Designing a minibinder against an ArsR family regulator

An arginine with oily leucine and phenylalanine neighbours marks one helix of the target, a bacterial ArsR family transcriptional regulator.

The target sequence is: METSRAVQALSALAQESRLEVFRLLVRCGEEGLPAGKIAEQVGVPPATLSFHLKELSRAGLISHRRAGRSLIYRVDFEGMRGLLCYLMEDCCQGKPELCQPDFNEADCCKSPTSRRKKHSPQKR

The starting binder, a 91-residue minibinder, is: GGSVLDLLEKFLRLMIKYSPKPEPMKIDPKEFSRVKKEFRKNNPGGPLSPREELEFIFWILFNADLRKYIPEEKHEEVMEEIDEIIDEHLQ

Backbone model:
Amino acid sequence: METSRAVQALSALAQESRLEVFRLLVRCGEEGLPAGKIAEQVGVPPATLSFHLKELSRAGLISHRRAGRSLIYRVDFEGMRGLLCYLMEDCCQGKPELCQPDFNEADCCKSPTSRRKKHSPQKR
Amino acid sequence: GGSVLDLLEKFLRLMIKYSPKPEPMKIDPKEFSRVKKEFRKNNPGGPLSPREELEFIFWILFNADLRKYIPEEKHEEVMEEIDEIIDEHLQ
Repeated sequence: METSRAVQALSALAQESRLEVFRLLVRCGEEGLPAGKIAEQVGVPPATLSFHLKELSRAGLISHRRAGRSLIYRVDFEGMRGLLCYLMEDCCQGKPELCQPDFNEADCCKSPTSRRKKHSPQKR
Repeated sequence: GGSVLDLLEKFLRLMIKYSPKPEPMKIDPKEFSRVKKEFRKNNPGGPLSPREELEFIFWILFNADLRKYIPEEKHEEVMEEIDEIIDEHLQ
């Protein structure tokens, strides 16, 4: 990711409501959420949310698909991966696996219980 | 540890907390690259610990361009809170 693109993404995230929206969508993963649900959970007026979604989309951090009359927004994983890899490039010291995002992508989109997971300590 | 995204979120919330003006924070790519090179020159040692790596990235983000959005008298307080965020995350 180019420095100019990374800086654009950081600037888009440097606003409280946009950061809340992005965090919510990270937790939803590939399923995403329709704009109405996002507005409800973040607690902002629909017109304000529409502006924030446009800013996040322009920065390459989220994308959408049409579902009937609604737009379903989700994280653009390539955009987010590119930002994280850019930030960690000099700090990773040749360990690109540290640039992989760690998603809990089911919690906000599931009804009841958290998923049980027991495995070896880590993968590189 | 937690994800780098979690740490970036905490850092950005800290910048927003100390910058009461509603204007978007912008980072100059040229200044960011310059500060990265300067930091590398001043810290040429061996491998960084996980804490040092996080301090490196947040120090660069703050000093490249974000400090201008924060009153100068708050800068020490902000840097102390950056250290606290890193400490809580790394344990």

All structures and binding effects here, however plausible, are computed and not measured. Each variant is built on and compared with the best design so far, called the reference. Edits always refer to the binder.

What does D6E/N63D do, lengthening an acid in helix 1 and adding one in helix 3?

Prediction: The pair is expected to reduce affinity. Neither design can be placed reliably on the target, so the comparison is uncertain and no contact explains it.

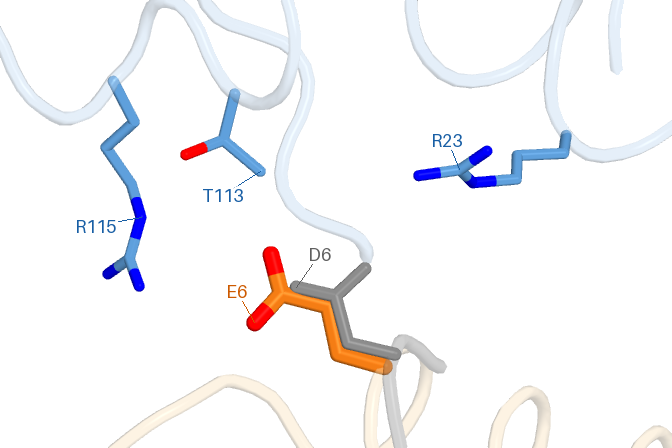
D6E, with the old side chain gray, the new one orange, and target Arg23, Thr113 and Arg115 blue. In every panel, a dashed line is a polar contact in that particular model; the discussion ignores those that don't recur across predictions.

How does E9W fare, with a bulky aromatic replacing an acid in helix 1?

Prediction: Reduced affinity is expected. The binder's placement stays uncertain, leaving the cause unknown.

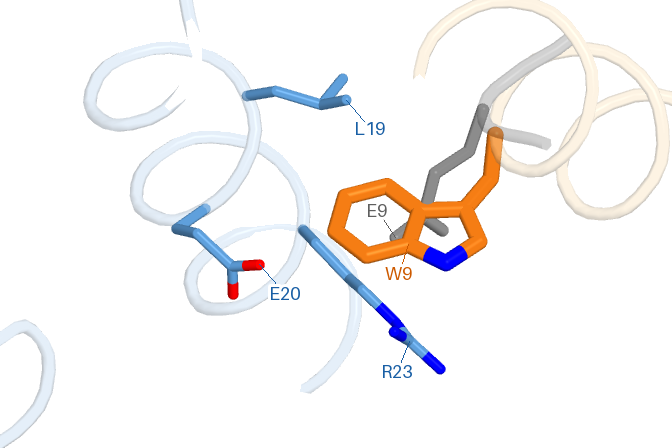
E9W with target Leu19, Glu20 and Arg23.

What follows when K36L removes a positive charge from helix 2?

Prediction: This edit is expected to reduce affinity, again without a dependable bound structure to show why.

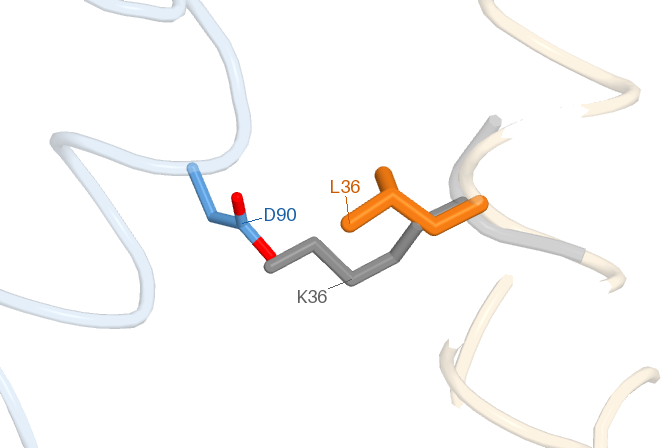
K36L with target Asp90, the old binder overlaid on the new pose.

What about V4M, which puts a longer hydrophobic side chain early in helix 1?

Prediction: It is expected to enhance affinity. The binder now takes a well-defined position, with its Met4 against target Met88. Flexible methionine may reach a nonpolar surface that short, branched valine cannot. This variant becomes the reference.

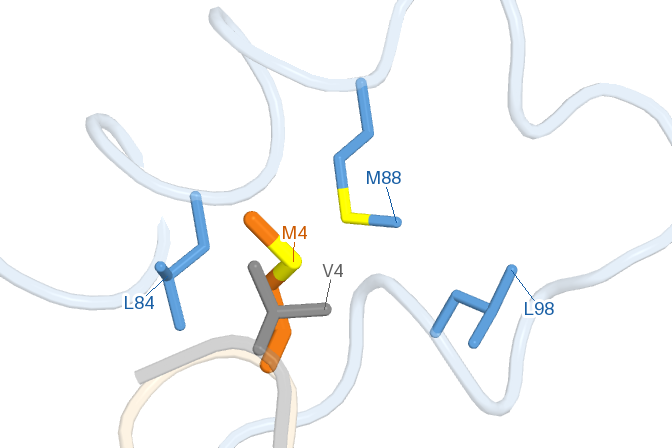
V4M with target Leu84, Met88 and Leu98.

How does helix 2 respond to P29Y?

Prediction: Affinity is expected to fall. Binder Pro29 rests against target Ser4 and Val7, whereas the tyrosine variant has no reliable placement. The compact proline ring probably fits this end of the target helix better than a large aromatic does.

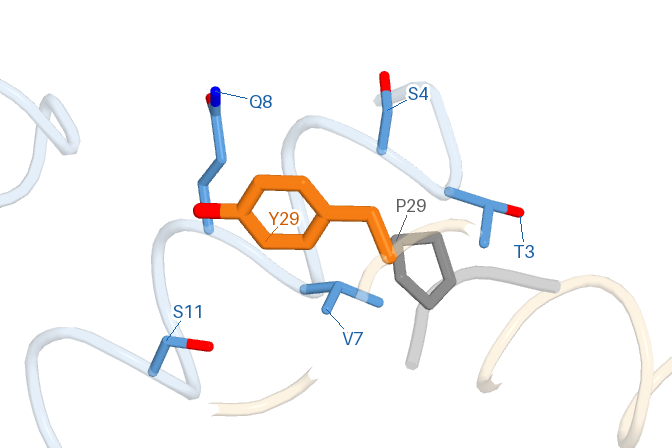
P29Y with target Thr3, Ser4, Val7, Gln8 and Ser11.

What comes of the loop edits I27L/L48K?

Prediction: They are expected to enhance affinity greatly. Binder Leu27 gives up isoleucine's contact with target Val7 but keeps target Leu10 and a backbone hydrogen bond to target Ser11. Binder Leu48 only grazes target Cys91, and its lysine replacement has no lasting partner. Elsewhere, binder Phe32 trades target Tyr86 for Leu10, and binder Lys36 gains packing and a salt bridge with target Glu89.

Leucine's different branching may let helix 2 settle, while lysine may suit an exposed loop, but neither edit is isolated. Both enter the reference.

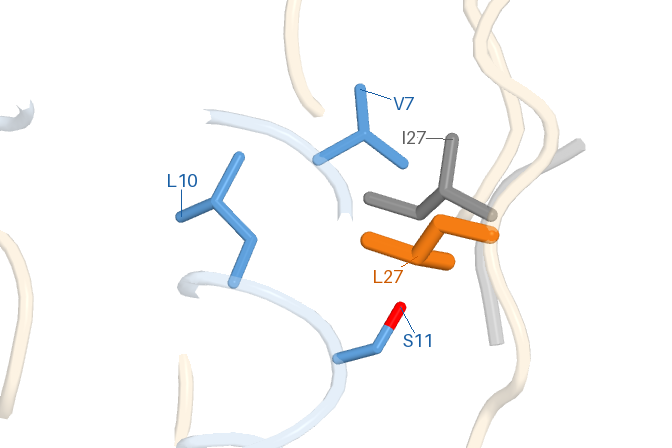
I27L with target Val7, Leu10 and Ser11.

What is the effect of M25G/K36L, in a loop and helix 2?

Prediction: A large reduction in affinity is expected. Glycine loses the contact binder Met25 makes with target Ala14. Binder Leu36 touches target Asp90 but gives up lysine's salt bridges to target Glu89 and Asp90 and its packing on Tyr86. Either the lost nonpolar contact or the lost charge pairing could be responsible.

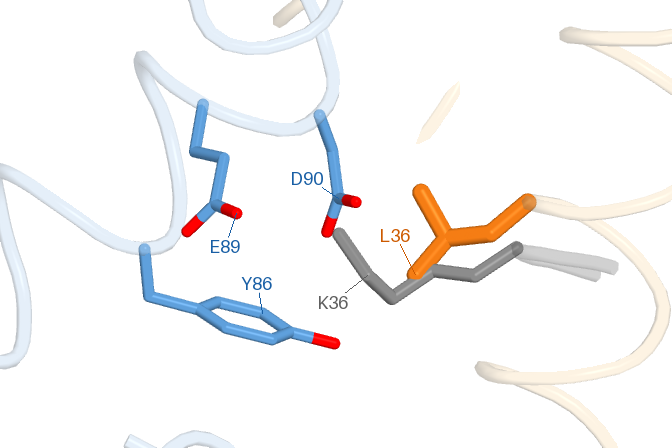
K36L with target Tyr86, Glu89 and Asp90.

Where does I57R/L90P, in helices 3 and 4, take the design?

Prediction: It is expected to reduce affinity sharply. Binder Ile57 lies against target Leu87, Met88 and Cys91. Arginine keeps only Leu87 of these, adding a hydrogen bond to its backbone and a salt bridge to target Asp90. Those bonds may not repay the cost of putting a charge in an oily patch. Binder position 90 has no stable target contact either way, but proline could disrupt its helix.

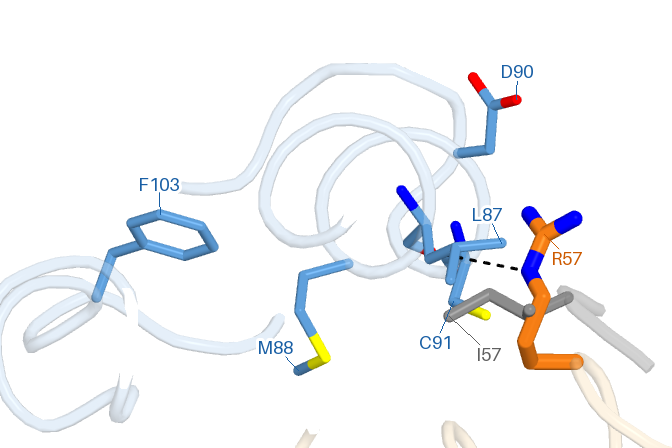
I57R with target Leu87, Met88, Asp90, Cys91 and Phe103.

What happens when E53R reverses a charge in helix 3?

Prediction: Affinity is expected to stay about the same, so the reference stands. Binder Arg53 retains contact with target Cys91 and forms a salt bridge with target Asp102. Meanwhile, binder Leu5 and Asp6 lose target Arg23, and binder Ile57 loses target Cys91. The gains and losses may cancel.

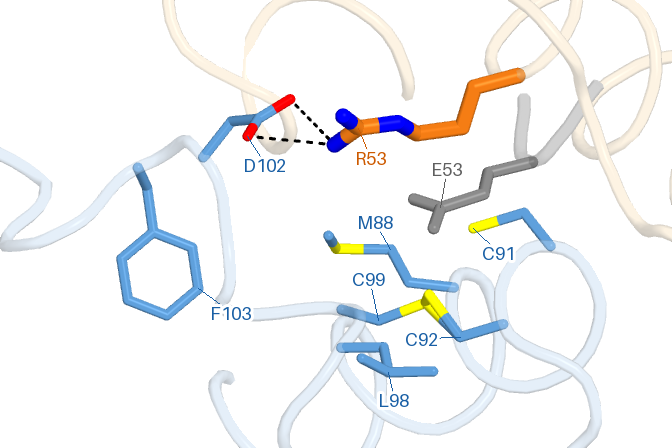
E53R with target Met88, Cys91, Leu98 and Asp102.

How do R40K in helix 2 and K48M in a loop act together?

Prediction: R40K/K48M is expected to reduce affinity greatly. Binder Arg40 pairs with target Glu89 and Asp90, while lysine pairs only with Asp90. Binder Met48 gains contact with target Cys91, but binder Phe32 loses target Leu10 and binder Lys36 loses target Tyr86. The new loop contact may pull helix 2 out of place, though this variant cannot separate the edits.

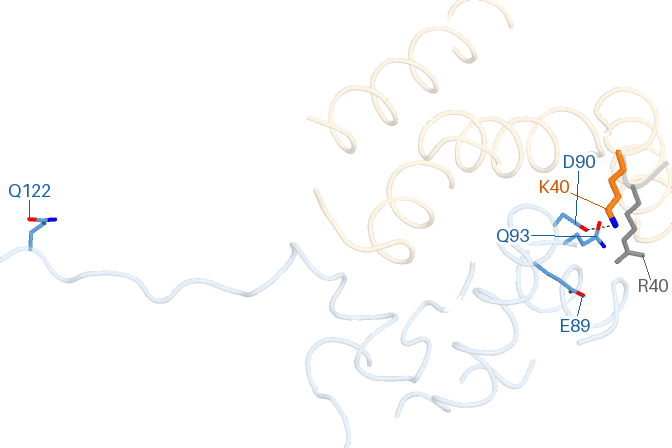
R40K with target Glu89, Asp90, Gln93 and Gln122.

What does E9D/I16N do to helix 1?

Prediction: Much lower affinity is expected. Binder Asp9 preserves the salt bridge to target Arg23 but no longer reaches target Leu19. Binder Ile16 sits against target Ala14 and Gln15, whereas asparagine merely brushes that loop. A small polar amide plausibly covers it less well, although either edit could contribute.

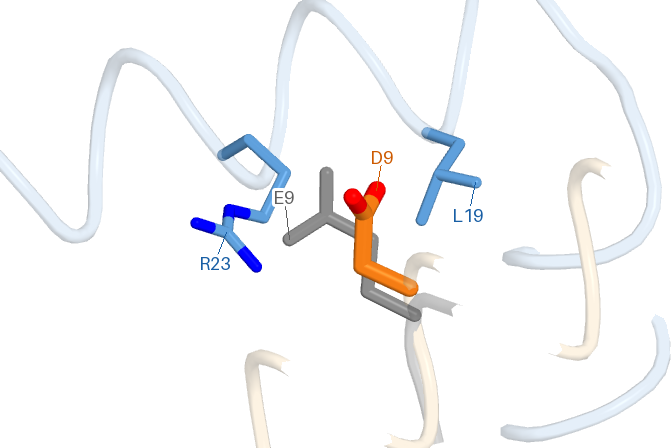
E9D with target Leu19 and Arg23.

What results from L8M/F32R, which changes hydrophobic residues in helices 1 and 2?

Prediction: The pair is expected to reduce affinity substantially. Binder Leu8 contacts target Leu10 and Leu87, while methionine leaves Leu10 for target Leu83 and Leu84. Binder Phe32 covers target Val7 and Leu10, but arginine only skims target Tyr86 and Leu87. The whole binder shifts, and its Leu5 loses target Phe22 and Arg23. The original pair may hold the binder in register around target Leu10.

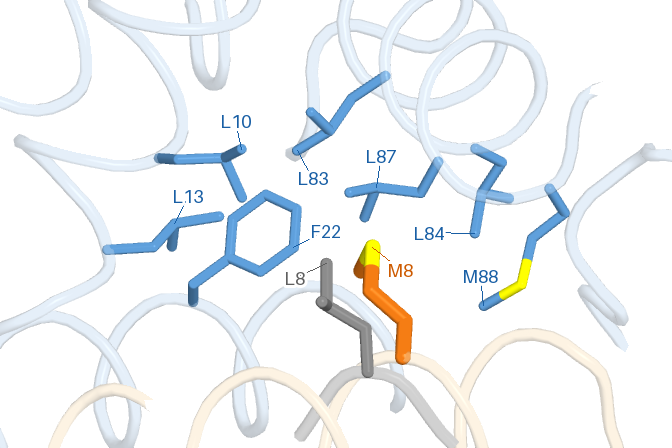
L8M with target Leu10, Leu83, Leu84 and Leu87.

How does L90H, at the end of helix 4, affect binding?

Prediction: Essentially unchanged affinity is expected, and the edit is not kept. Neither side chain holds a lasting contact with the target, which may explain the tolerance. The binder does shift, its Met4 gaining target Leu87 and its Lys36 losing target Tyr86 and Asp90.

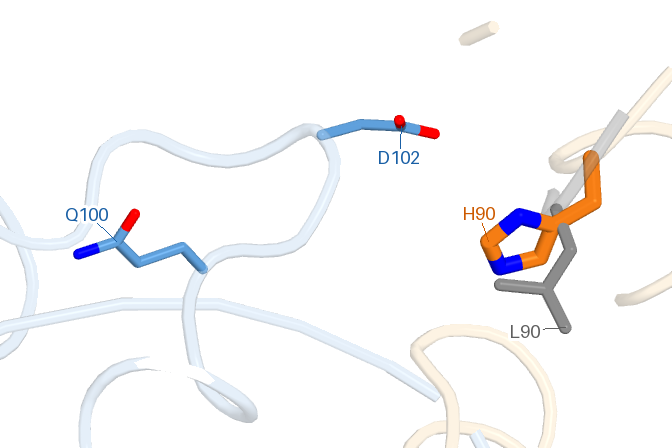
L90H with target Gln100 and Asp102.

What about R13V/P44I, placing branched hydrophobics in helix 1 and a loop?

Prediction: These edits are expected to reduce affinity. Binder Arg13 lies along target Leu19, which valine scarcely reaches, so arginine's long carbon stem may be useful for packing. Binder position 44 has no steady partner in either design, though removing proline could alter the loop.

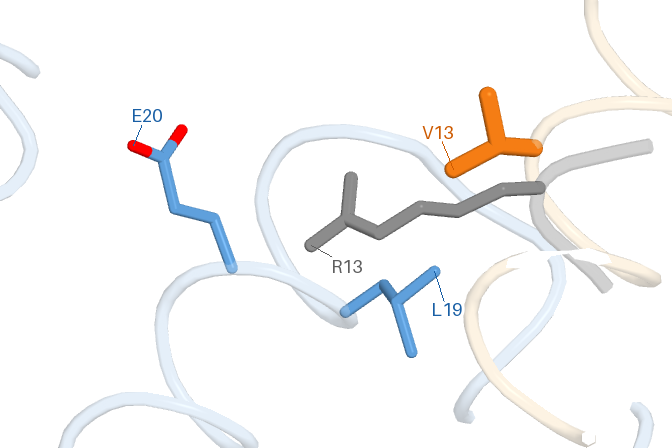
R13V with target Leu19 and Glu20.

What happens with L27Y/P29Y, which puts tyrosines in helix 2 and the preceding loop?

Prediction: Affinity is expected to drop steeply. Binder Tyr27 keeps the backbone hydrogen bond to target Ser11 but exchanges target Leu10 for Val7. Binder Tyr29 touches target Ser4 and Val7, as proline does. The large rings may fit poorly despite these contacts, in line with the earlier result for P29Y alone.

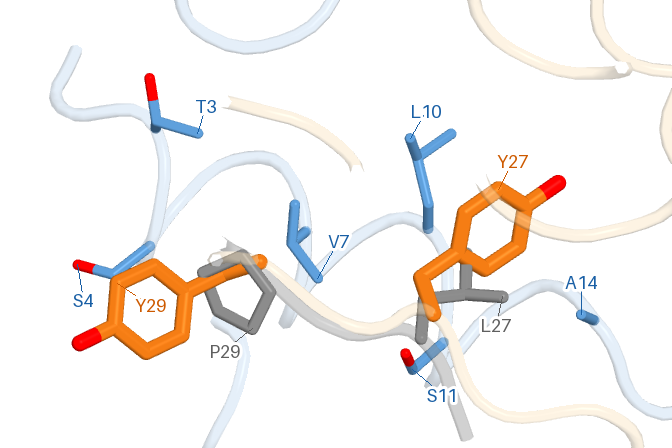
L27Y/P29Y with target Ser4, Val7, Leu10 and Ser11.

What does R40K do by itself?

Prediction: Little change in affinity is expected, and the reference keeps arginine. Binder Lys40 loses the salt bridge to target Glu89 but holds the one to Asp90, so either positive side chain seems adequate. The large predicted loss with R40K/K48M therefore probably comes from K48M or from the combination.

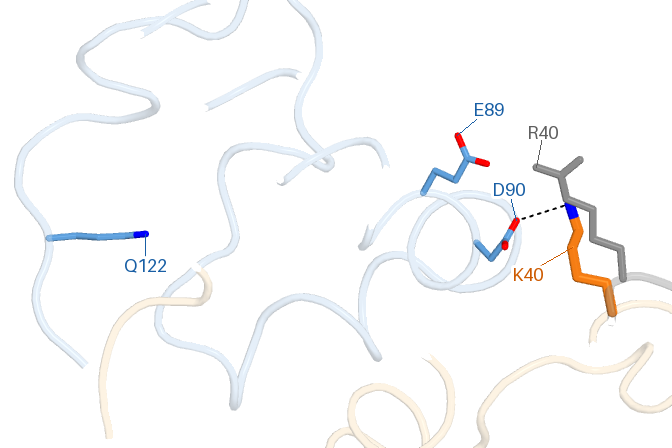
R40K with target Glu89, Asp90 and Gln122.

How does E9D/E53Q fare, shortening an acid in helix 1 and neutralizing one in helix 3?

Prediction: Enhanced affinity is expected, and both edits join the reference. Binder Asp9 again keeps its salt bridge to target Arg23 and loses target Leu19. Binder Gln53 touches target Cys91 as glutamate does, while binder Ile57 loses that contact.

The contacts do not explain the gain. Removing a negative charge near target Asp102 might help, but E53R also removes it without a predicted benefit. Since Asp9 is accommodated here, I16N becomes the likelier cause of the E9D/I16N result.

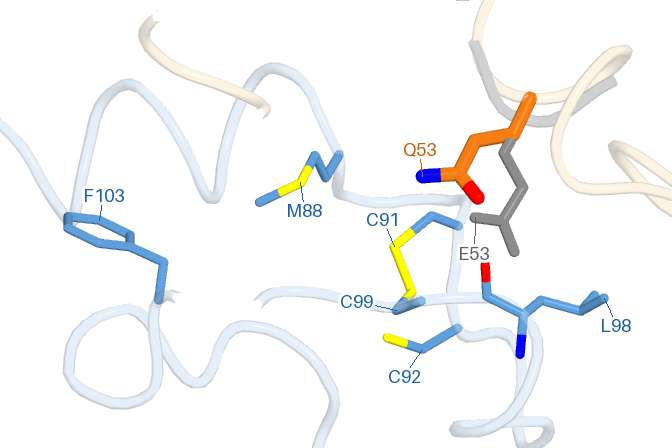
E53Q with target Met88, Cys91, Leu98 and Cys99.

What comes of L27I/I86M, which restores the loop's original isoleucine and alters helix 4?

Prediction: This variant is expected to reduce affinity greatly. Binder Ile27 retains target Leu10 and the backbone hydrogen bond to Ser11, but its packing moves from target Ser11 to Val7. Binder Leu61 also loses target Leu87. Binder position 86 makes no stable target contact with either side chain. Together with I27L/L48K, this suggests a preference for leucine at 27, although Met86 could disturb the binder's own fold.

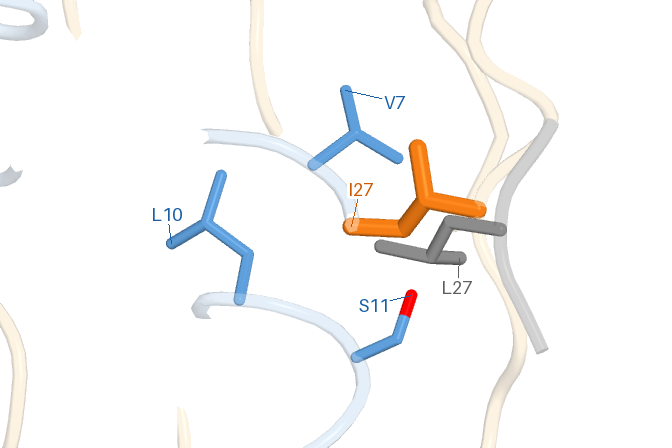
L27I with target Val7, Leu10 and Ser11.

The best design overall carries V4M/E9D/I27L/L48K/E53Q. Its interface is modelled with confidence, and it is expected to bind far more strongly than the starting design.

Its sequence is: GGSMLDLLDKFLRLMIKYSPKPEPMKLDPKEFSRVKKEFRKNNPGGPKSPREQLEFIFWILFNADLRKYIPEEKHEEVMEEIDEIIDEHLQ

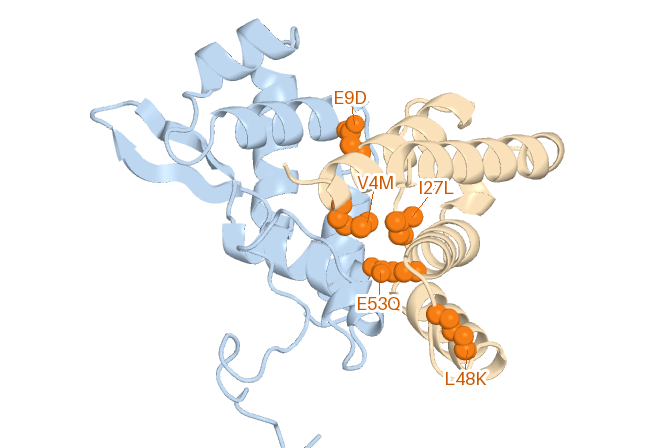
The final complex, with the target pale blue, the binder pale orange and side chains that differ from the start as orange spheres.

The predictions favor a binder with a closely fitted hydrophobic centre. Binder Leu8 and Leu61 meet target Leu10 and Leu87, binder Phe32 covers target Val7 and Leu10, and binder Met4 and Ile57 meet target Met88. Of the retained edits, only V4M shows its predicted benefit in isolation. Along the target's first helix and the following loop, the favored binder residues are compact Pro29, Leu27 with its backbone bonded to target Ser11, and nonpolar Ile16 and Met25.

Around that centre, the predictions favor complementary charges: acids at binder positions 6 and 9 for target Arg23, and lysine at 36 with arginine or lysine at 40 for target Glu89 and Asp90. The preferred binder also has long Arg13 against target Leu19, neutral Gln53 against target Cys91, and lysine at loop position 48. Largely on the evidence of paired edits, the predictions disfavor charges at binder positions 32 and 57, bulky aromatics at 27 and 29, small or polar replacements at 16 and 25, and hydrophobic replacements at 36 and 48.